Side-chain substitutions in a minibinder directed at a HAD family hydrolase

The starting design was a helical minibinder of 66 residues, modelled with its first and fourth helices resting against a HAD family hydrolase from Bacillales. All structures and effects described here were computed, and none was tested by experiment.

Target sequence: MKAVVFDFDGTMLDTENLWYTETMNYLKETYDIDLPDEIYQQIIGTSEEPIIRYMMEATNGAFDKEAFLTTVAEACHLGQQSLGFRDGFKEFFEQVKANDFKIGLATSSGFDWIEPTLDRLGILADFETIQTADHVDEIKPHPALYLQAVEALGVKPEEAIAIEDSKNGALSAMQAGLKVYIVPNEATKNITFPKEATVVSSFAEINLK

Starting binder sequence: MSFAQLFVSLMLEYLEKKYPELYEVYLKSKEKGDFGDFTKEMAKEKDNPEFSYLYHFYRNYSDLFQ

Structure prediction before any mutation:
Amino acid sequence: MKAVVFDFDGTMLDTENLWYTETMNYLKETYDIDLPDEIYQQIIGTSEEPIIRYMMEATNGAFDKEAFLTTVAEACHLGQQSLGFRDGFKEFFEQVKANDFKIGLATSSGFDWIEPTLDRLGILADFETIQTADHVDEIKPHPALYLQAVEALGVKPEEAIAIEDSKNGALSAMQAGLKVYIVPNEATKNITFPKEATVVSSFAEINLK
Amino acid sequence: MSFAQLFVSLMLEYLEKKYPELYEVYLKSKEKGDFGDFTKEMAKEKDNPEFSYLYHFYRNYSDLFQ
């Protein structure tokens, strides 16, 4: 293998803890409510309905779903700018650098979204190519992002490894002909991934050889 | 389900209420199994301060909108 092409969202950053934290902060600050663990566990296992029902009952019908969505989503959007790496990602990224792989990024997000975070985390300059939604007509699962990344790196698709967290990302990289490793996160851990992709439980399980 | 999946459901309710034409594009895209048109329509509002964070959320979690 000669190259590694990284996904950004959900692969590099611990975004799920951010959503949890901002949700709990909002409910406490706005309604003085600490969401019970059993309601939280129902969200993980089913749907949004248990949290909405609990909040409607606890606030005697005063819970504002629209304000909840818009306030928490905005807080998470802003808070992503201060996130650190997922557990094990930094160690894996340094291993990729130490083994002289060509390093690319392929993301369905725009450059303006990812650039401030990559710069803050000190890895922006490590990417030889950064392929974003601004560079393609079609994002993942379309293969264009990964095809453009391997072309810019000057490698064949079969000489590159894709690091992903998602089904759409895995399909994109596979259709481009890359070898695919998937490191699921809390949002994607229960998704059925393509059989051709290698699903691992941590970045440390990825074989670069 | 993750907290991101929770907010997908809430966002779709919000779009149905506040952006009904955009929500219709979502429904057609889901029926076709092709979200290209929905992505394009979402991008038209990317610079709207009331919408940009929803656009970024969609881009980050597009899998969950299937």
């Amino acid at each position: 293998m000669k190259a590694v092409v990284f996904d950004f969202d959900g692969t590099m950053l611990d975004t799920e803890n951010l959503w949890y934290t901002e949700t709990m902060n909002y409910l406490k600050e706005t309604y003085d409510i600490d969401l019970p663990d059993e309601i939280y566990q129902q969200i993980i296992g089913t749907s949004e309905e248990p949290i909405i029902r609990y909040m409607m009952e606890a606030t005697n019908g005063a819970f504002d779903k629209e304000a909840f969505l818009t306030t928490v989503a905005e807080a998470c959007h802003l808070g992503q700018q201060s996130l650190g790496f997922r557990d094990g990602f930094k160690e894996f990224f340094e291993q990729v650098k130490a083994n002289d792989f060509k390093i690319g990024l392929a993301t369905s997000s725009g450059f303006d979204w990812i650039e401030p975070t990559l710069d803050r985390l000190g890895i922006l300059a490590d990417f030889e190519t950064i392929q974003t939604a601004d560079h393609v007509d079609e994002i993942k699962p379309h293969p264009a992002l990964y095809l453009q990344a391997v072309e810019a790196l000057g490698v064949k698709p079969e000489e590159a490894i894709a690091i992903e967290d998602s089904k759409n990302g895995a399909l994109s990289a596979m259709q481009a002909g890359l070898k695919v490793y998937i490191v699921p996160n809390e949002a994607t851990k229960n998704i059925t991934f393509p059989k051709e992709a290698t699903v691992v439980s941590s970045f440390a399980e990825i074989n670069l050889k | 389900m993750s907290f991101a999946q929770l907010f997908v459901s809430l966002m779709l309710e919000y779009l149905e209420k506040k952006y009904p034409e955009l929500y219709e594009v979502y429904l057609k895209s889901k029926e076709k199994g092709d979200f290209g048109d929905f992505t394009k329509e979402m991008a038209k509002e990317k610079d709207n301060p009331e919408f940009s964070y929803l656009y970024h959320f969609y881009r980050n979690y597009s899998d969950l909108f299937q």

Helix 1 of the binder lay along a hydrophobic surface that included target Trp19, Phe68 and Leu69, bordered by the charged Lys65 and Glu66. Helix 4 ran from target Ala73 and His77 toward the polar region around target Ser108 and Asn168. Each mutant was made from, and compared with, the running best.

1. The Leu6Phe mutant was predicted to bind about as well as the starting design. In helix 1, leucine touched target Glu48 and Ile51, and phenylalanine also reached target Ile52 and Phe68. The wider contact brought no evident benefit, and leucine was retained.

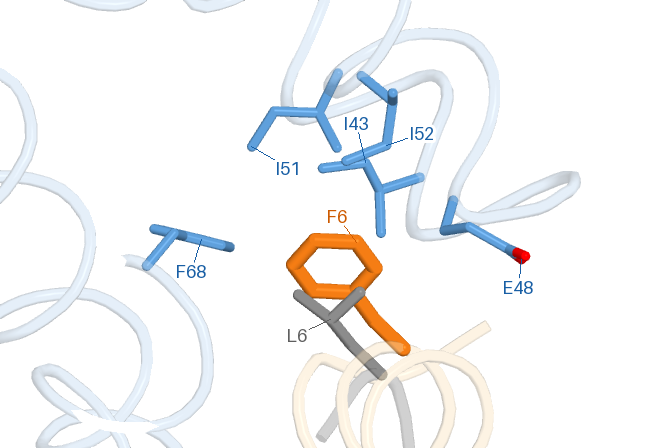
Leu6Phe near target Glu48, Ile51, Ile52 and Phe68, with the old side chain gray, the new one orange and target residues blue. In every panel, a dashed line is a polar contact in that particular model; the text follows the consensus of the predictions, so the two can differ.

2. According to the structural model, Phe3Ile increased binding, and this mutant became the running best. Phenylalanine, early in helix 1, had contacted target Trp19, Tyr20, Thr23, Tyr40 and Ile43, with a backbone hydrogen bond to target Glu16. Isoleucine kept only Trp19 and Tyr40, suggesting that a compact aliphatic group fitted this aromatic patch more comfortably.

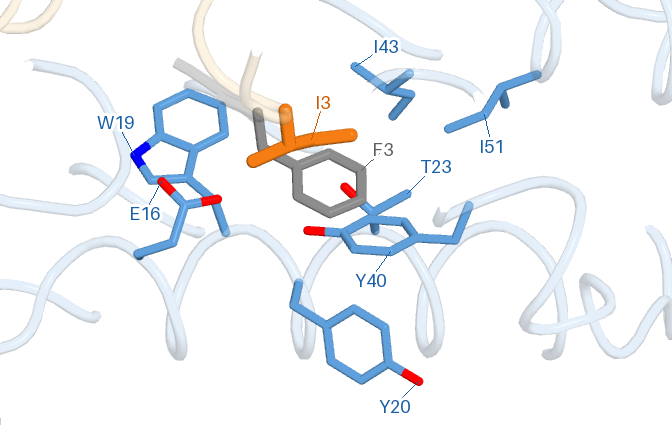
Phe3Ile among target Trp19, Tyr20, Thr23 and Tyr40.

3. With Tyr61Phe in place, predicted binding was about the same as for the running best. Removing the hydroxyl from this helix 4 residue eliminated hydrogen bonds to target Thr15 and Trp19, while the ring stayed against target Trp19 and Ala187. The ring apparently mattered more than the hydroxyl. The substitution was not adopted.

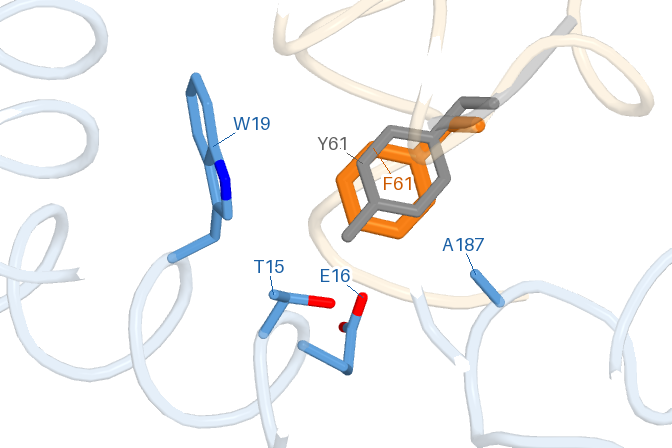
Tyr61Phe beside target Thr15, Trp19 and Ala187.

4. Tyr53Pro, in helix 4, favored binding in the model and was carried forward. Tyrosine had spread across target Thr70, Ala73, Glu74 and His77, whereas proline met just Ala73 and Glu74. Its small, rigid ring may have suited the close approach to this target helix or steadied the binder's backbone.

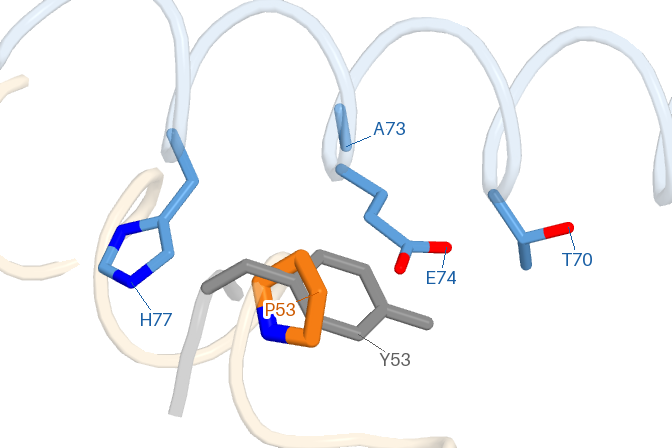
Tyr53Pro facing target Thr70, Ala73, Glu74 and His77.

5. The calculations indicated that the reversion Ile3Phe disfavored complex formation, so isoleucine stayed. The ring added contacts with target Tyr20, Thr23, Met24 and Ile43, and the backbone bonded to target Glu16, but contact with target Trp19 was lost. Fit again seemed more important than reach.

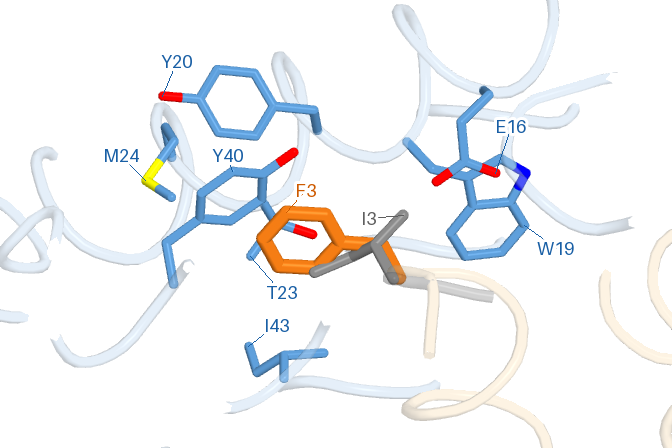
Ile3Phe among target Trp19, Tyr20, Met24 and Tyr40.

6. The predicted effect of Ile3Asn was a reduction in binding, and it was set aside. Asparagine formed hydrogen bonds with target Glu16 and Tyr40 but gave up isoleucine's contact with target Trp19. Burying an amide strips it of water, and the new bonds probably did not make up for this and the lost hydrophobic contact.

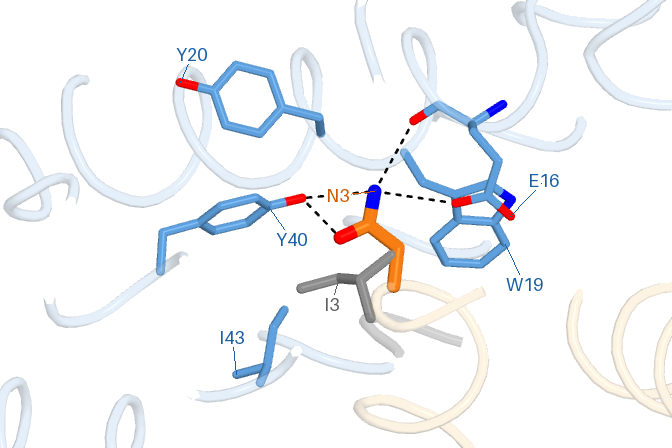
Ile3Asn near target Glu16, Trp19 and Tyr40, with the old binder laid onto the new pose.

7. The Arg59Glu mutant was expected to bind about as well as the running best, which remained unchanged. Arginine in helix 4 had donated a hydrogen bond to the backbone of target Ser108, while glutamate found no lasting partner. Tolerance of this charge reversal suggested that arginine contributed little on balance.

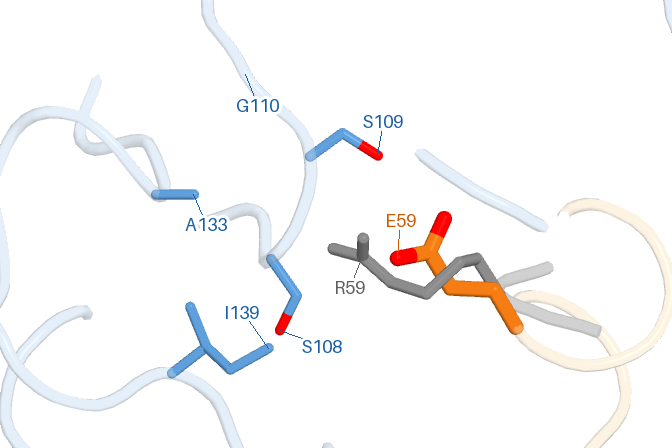
Arg59Glu near target Ser108, Ser109 and Ile139.

8. In the model, Phe57Gly greatly decreased binding, and it was discarded. Phenylalanine had rested on target Trp19, which glycine could not reach, and binder Met11 also lost contact with target Leu69. The likely causes were the missing aromatic packing and glycine's tendency to loosen a helix, here helix 4.

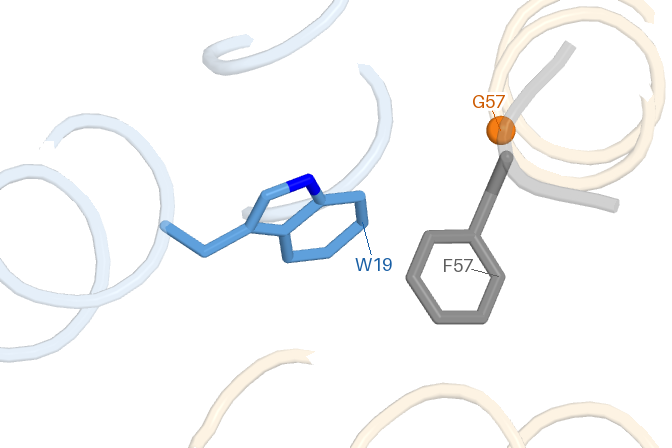
Phe57Gly opposite target Trp19.

9. With Arg59Leu in place, predicted binding was much stronger, giving a new running best. Leucine lay against target Ser108 instead of bonding to its backbone. Elsewhere, binder Ser9 gained a hydrogen bond to target Glu48 and binder Lys18 a salt bridge to target Glu66, while binder Tyr61 lost its bond to target Trp19. An uncharged side chain may have been easier to bury here than either arginine or glutamate.

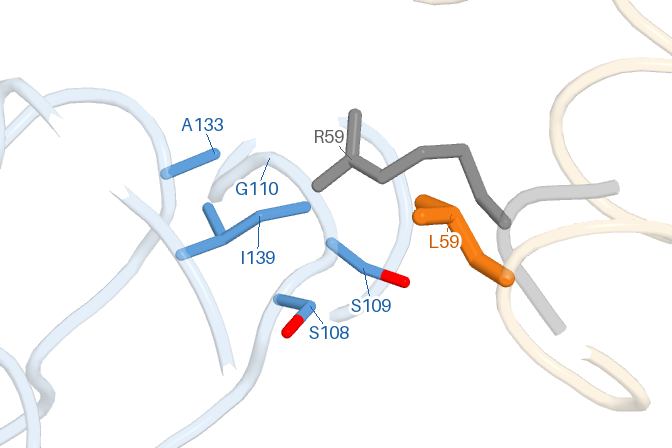
Arg59Leu near target Ser108, Ser109 and Ile139.

10. Leu10Tyr, in the middle of helix 1, strongly disfavored modelled binding and was not kept. Tyrosine preserved contact with target Phe68 and Leu69 but exchanged target Lys65 for Glu49 and Ile52. Binder Leu6 parted from target Phe68, and binder Ser9 from target Glu48, suggesting that the larger ring disturbed its neighbors.

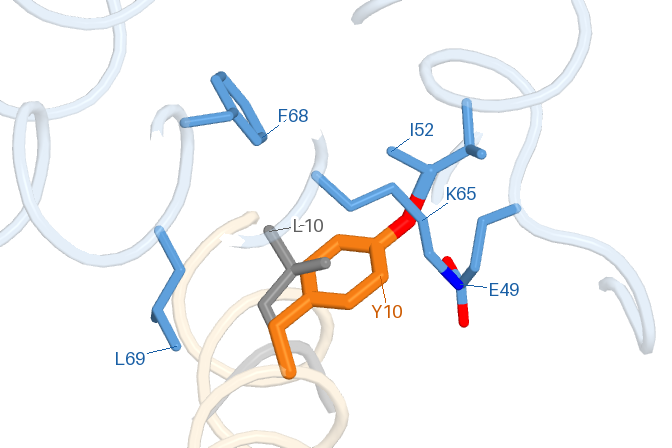
Leu10Tyr among target Ile52, Lys65, Phe68 and Leu69.

11. Glu13Ala was calculated to disfavor complex formation, so glutamate was retained. This helix 1 residue had formed a salt bridge with target Lys65, whereas alanine made no persistent contact. With the other contacts unchanged, the missing charge pair was the simplest explanation.

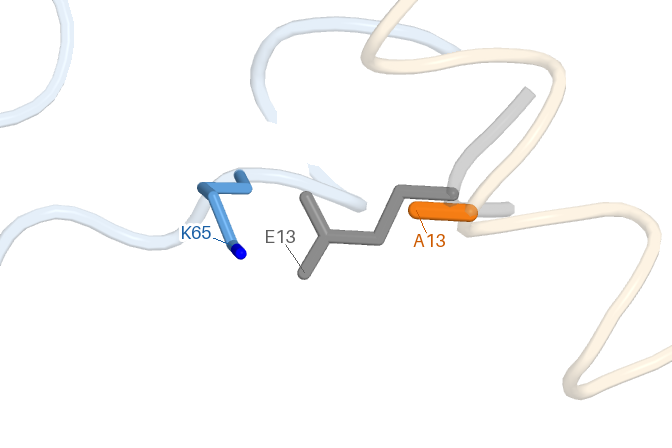
Glu13Ala opposite target Lys65.

12. Judged against the running best, the predicted effect of Tyr14Trp was neutral, and tyrosine stayed. Tryptophan maintained contact with target Glu66 and Leu69 but lost target Thr70. A larger ring appeared to offer no advantage at this end of helix 1.

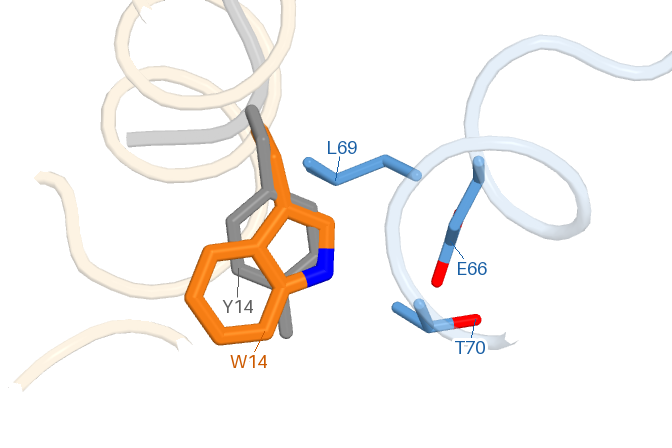
Tyr14Trp beside target Glu66, Leu69 and Thr70.

13. The Glu13Leu mutant was predicted to bind far less tightly and was rejected. As with alanine, the salt bridge to target Lys65 disappeared. In addition, binder Leu10 lost target Lys65, binder Leu6 lost target Phe68 and binder Ser2 lost target Glu186, which might account for the larger penalty.

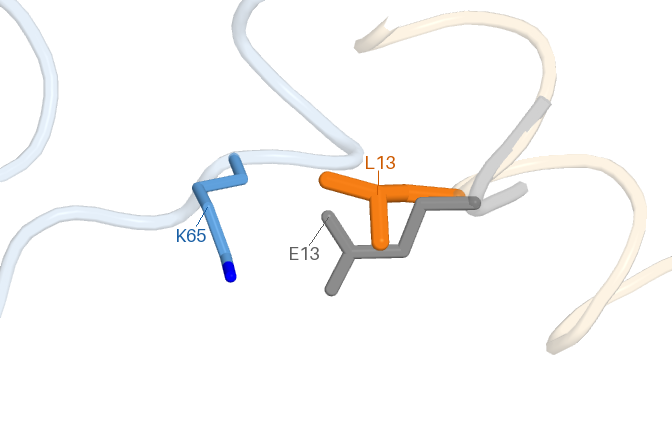
Glu13Leu opposite target Lys65.

14. According to the model, Tyr14Phe left binding essentially unaffected, and it was not adopted. Like tryptophan, phenylalanine touched target Glu66 and Leu69 without reaching Thr70. Both the hydroxyl and that contact therefore seemed dispensable.

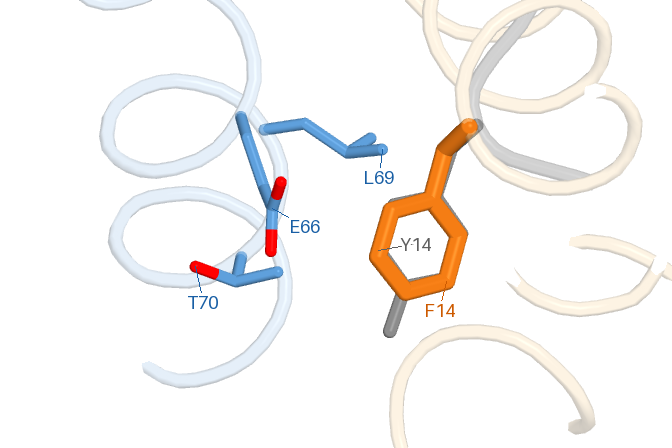
Tyr14Phe beside target Glu66, Leu69 and Thr70.

15. With the reversion Pro53Tyr in place, predicted binding was much weaker, so proline remained. Tyrosine kept proline's contacts with target Ala73, Glu74 and His77 and added Thr70, but binder Leu54 came away from target Leu69. The bulkier residue may have hindered the seating of helix 4, in keeping with mutant 4.

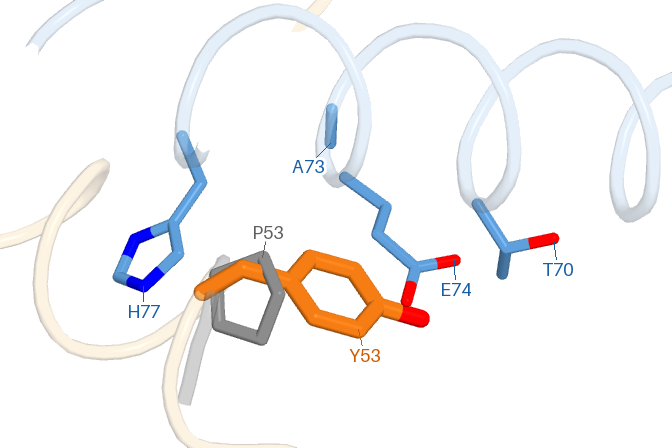
Pro53Tyr facing target Thr70, Ala73, Glu74 and His77.

16. Asp63Lys, late in helix 4, disfavored binding in the model and was dropped. Aspartate had formed hydrogen bonds to the backbone of target Lys167 and Asn168 and to the Asn168 side chain. Lysine instead met target Ala133, Val136 and Ile139, and the binder shifted position. A carboxylate can accept bonds from backbone amides whereas lysine's amine cannot, so an anchor was probably lost.

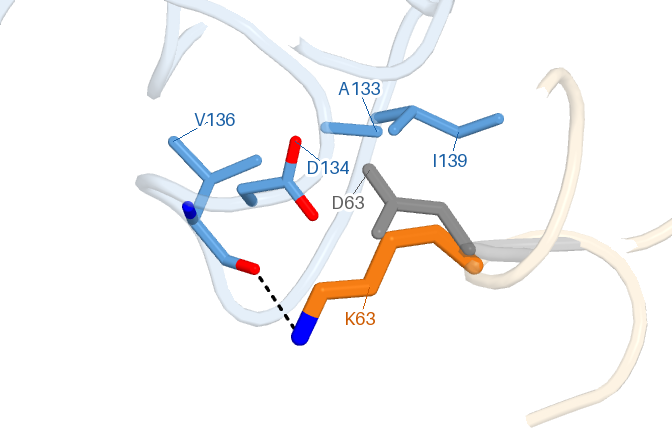
Asp63Lys near target Ala133, Val136 and Ile139, with the old binder laid onto the new pose.

17. The calculations indicated that His56Gln was neutral toward complex formation, and histidine was kept. Glutamine preserved this helix 4 position's contacts with target His77 and Trp113 and added a hydrogen bond to target Ser109. That bond may merely have replaced one to water.

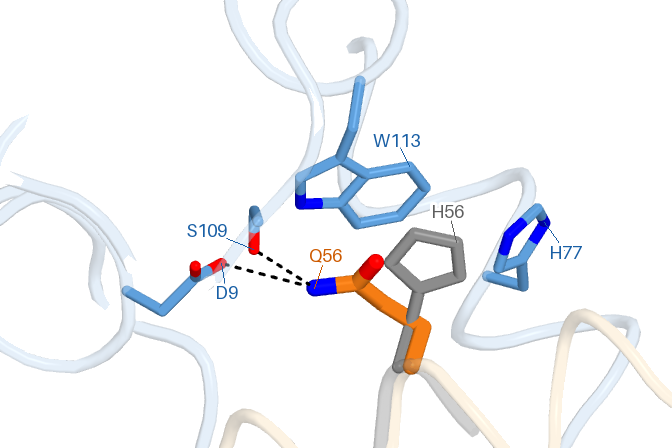
His56Gln among target His77, Ser109 and Trp113.

18. The predicted effect of Tyr61Phe, now made alongside binder Pro53 and Leu59, was an improvement, and it was adopted. Phenylalanine replaced the hydrogen bond to target Thr15 with simple packing and stayed against target Trp19 and Ala187. Unlike in mutant 3, the tyrosine being replaced had already lost its bond to Trp19, so its hydroxyl may no longer have repaid the cost of burial.

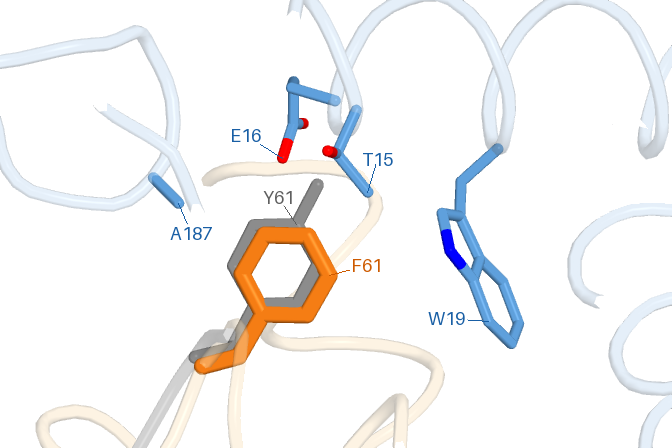
Tyr61Phe beside target Thr15, Trp19 and Ala187.

The best design overall carried Phe3Ile, Tyr53Pro, Arg59Leu and Tyr61Phe. It was predicted to bind far better than the starting design, and its interface was modelled with confidence.

Final binder sequence: MSIAQLFVSLMLEYLEKKYPELYEVYLKSKEKGDFGDFTKEMAKEKDNPEFSPLYHFYLNFSDLFQ

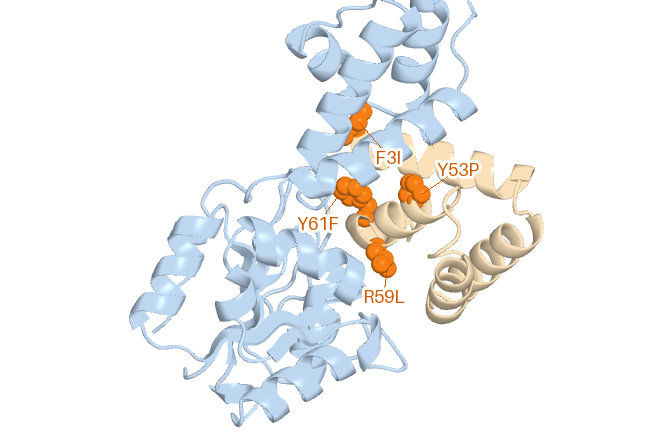
The whole final complex, with the target pale blue, the binder pale orange and the side chains that differ from the start as orange spheres.

Taken together, the predictions favored a hydrophobic interface held at its edges by polar anchors. Around target Trp19, they favored isoleucine at binder position 3 and phenylalanine at 57. Phenylalanine at 61 helped only once proline occupied 53, against target Ala73 and Glu74, and leucine occupied 59, beside target Ser108. Binder Leu10 suited target Phe68 and Leu69. The preferred anchors were acidic: binder Glu13 opposite target Lys65, and binder Asp63 at the backbone of target Lys167 and Asn168.

Binder position 14 accepted each aromatic residue tried, while 6 tolerated phenylalanine and 56 glutamine. The predictions argued against aromatic bulk at 3, 10 and 53, asparagine at 3, glycine at 57, a charged residue at 59 and removal of either anchor. Additional contacts or hydrogen bonds were, by themselves, a poor guide to predicted binding.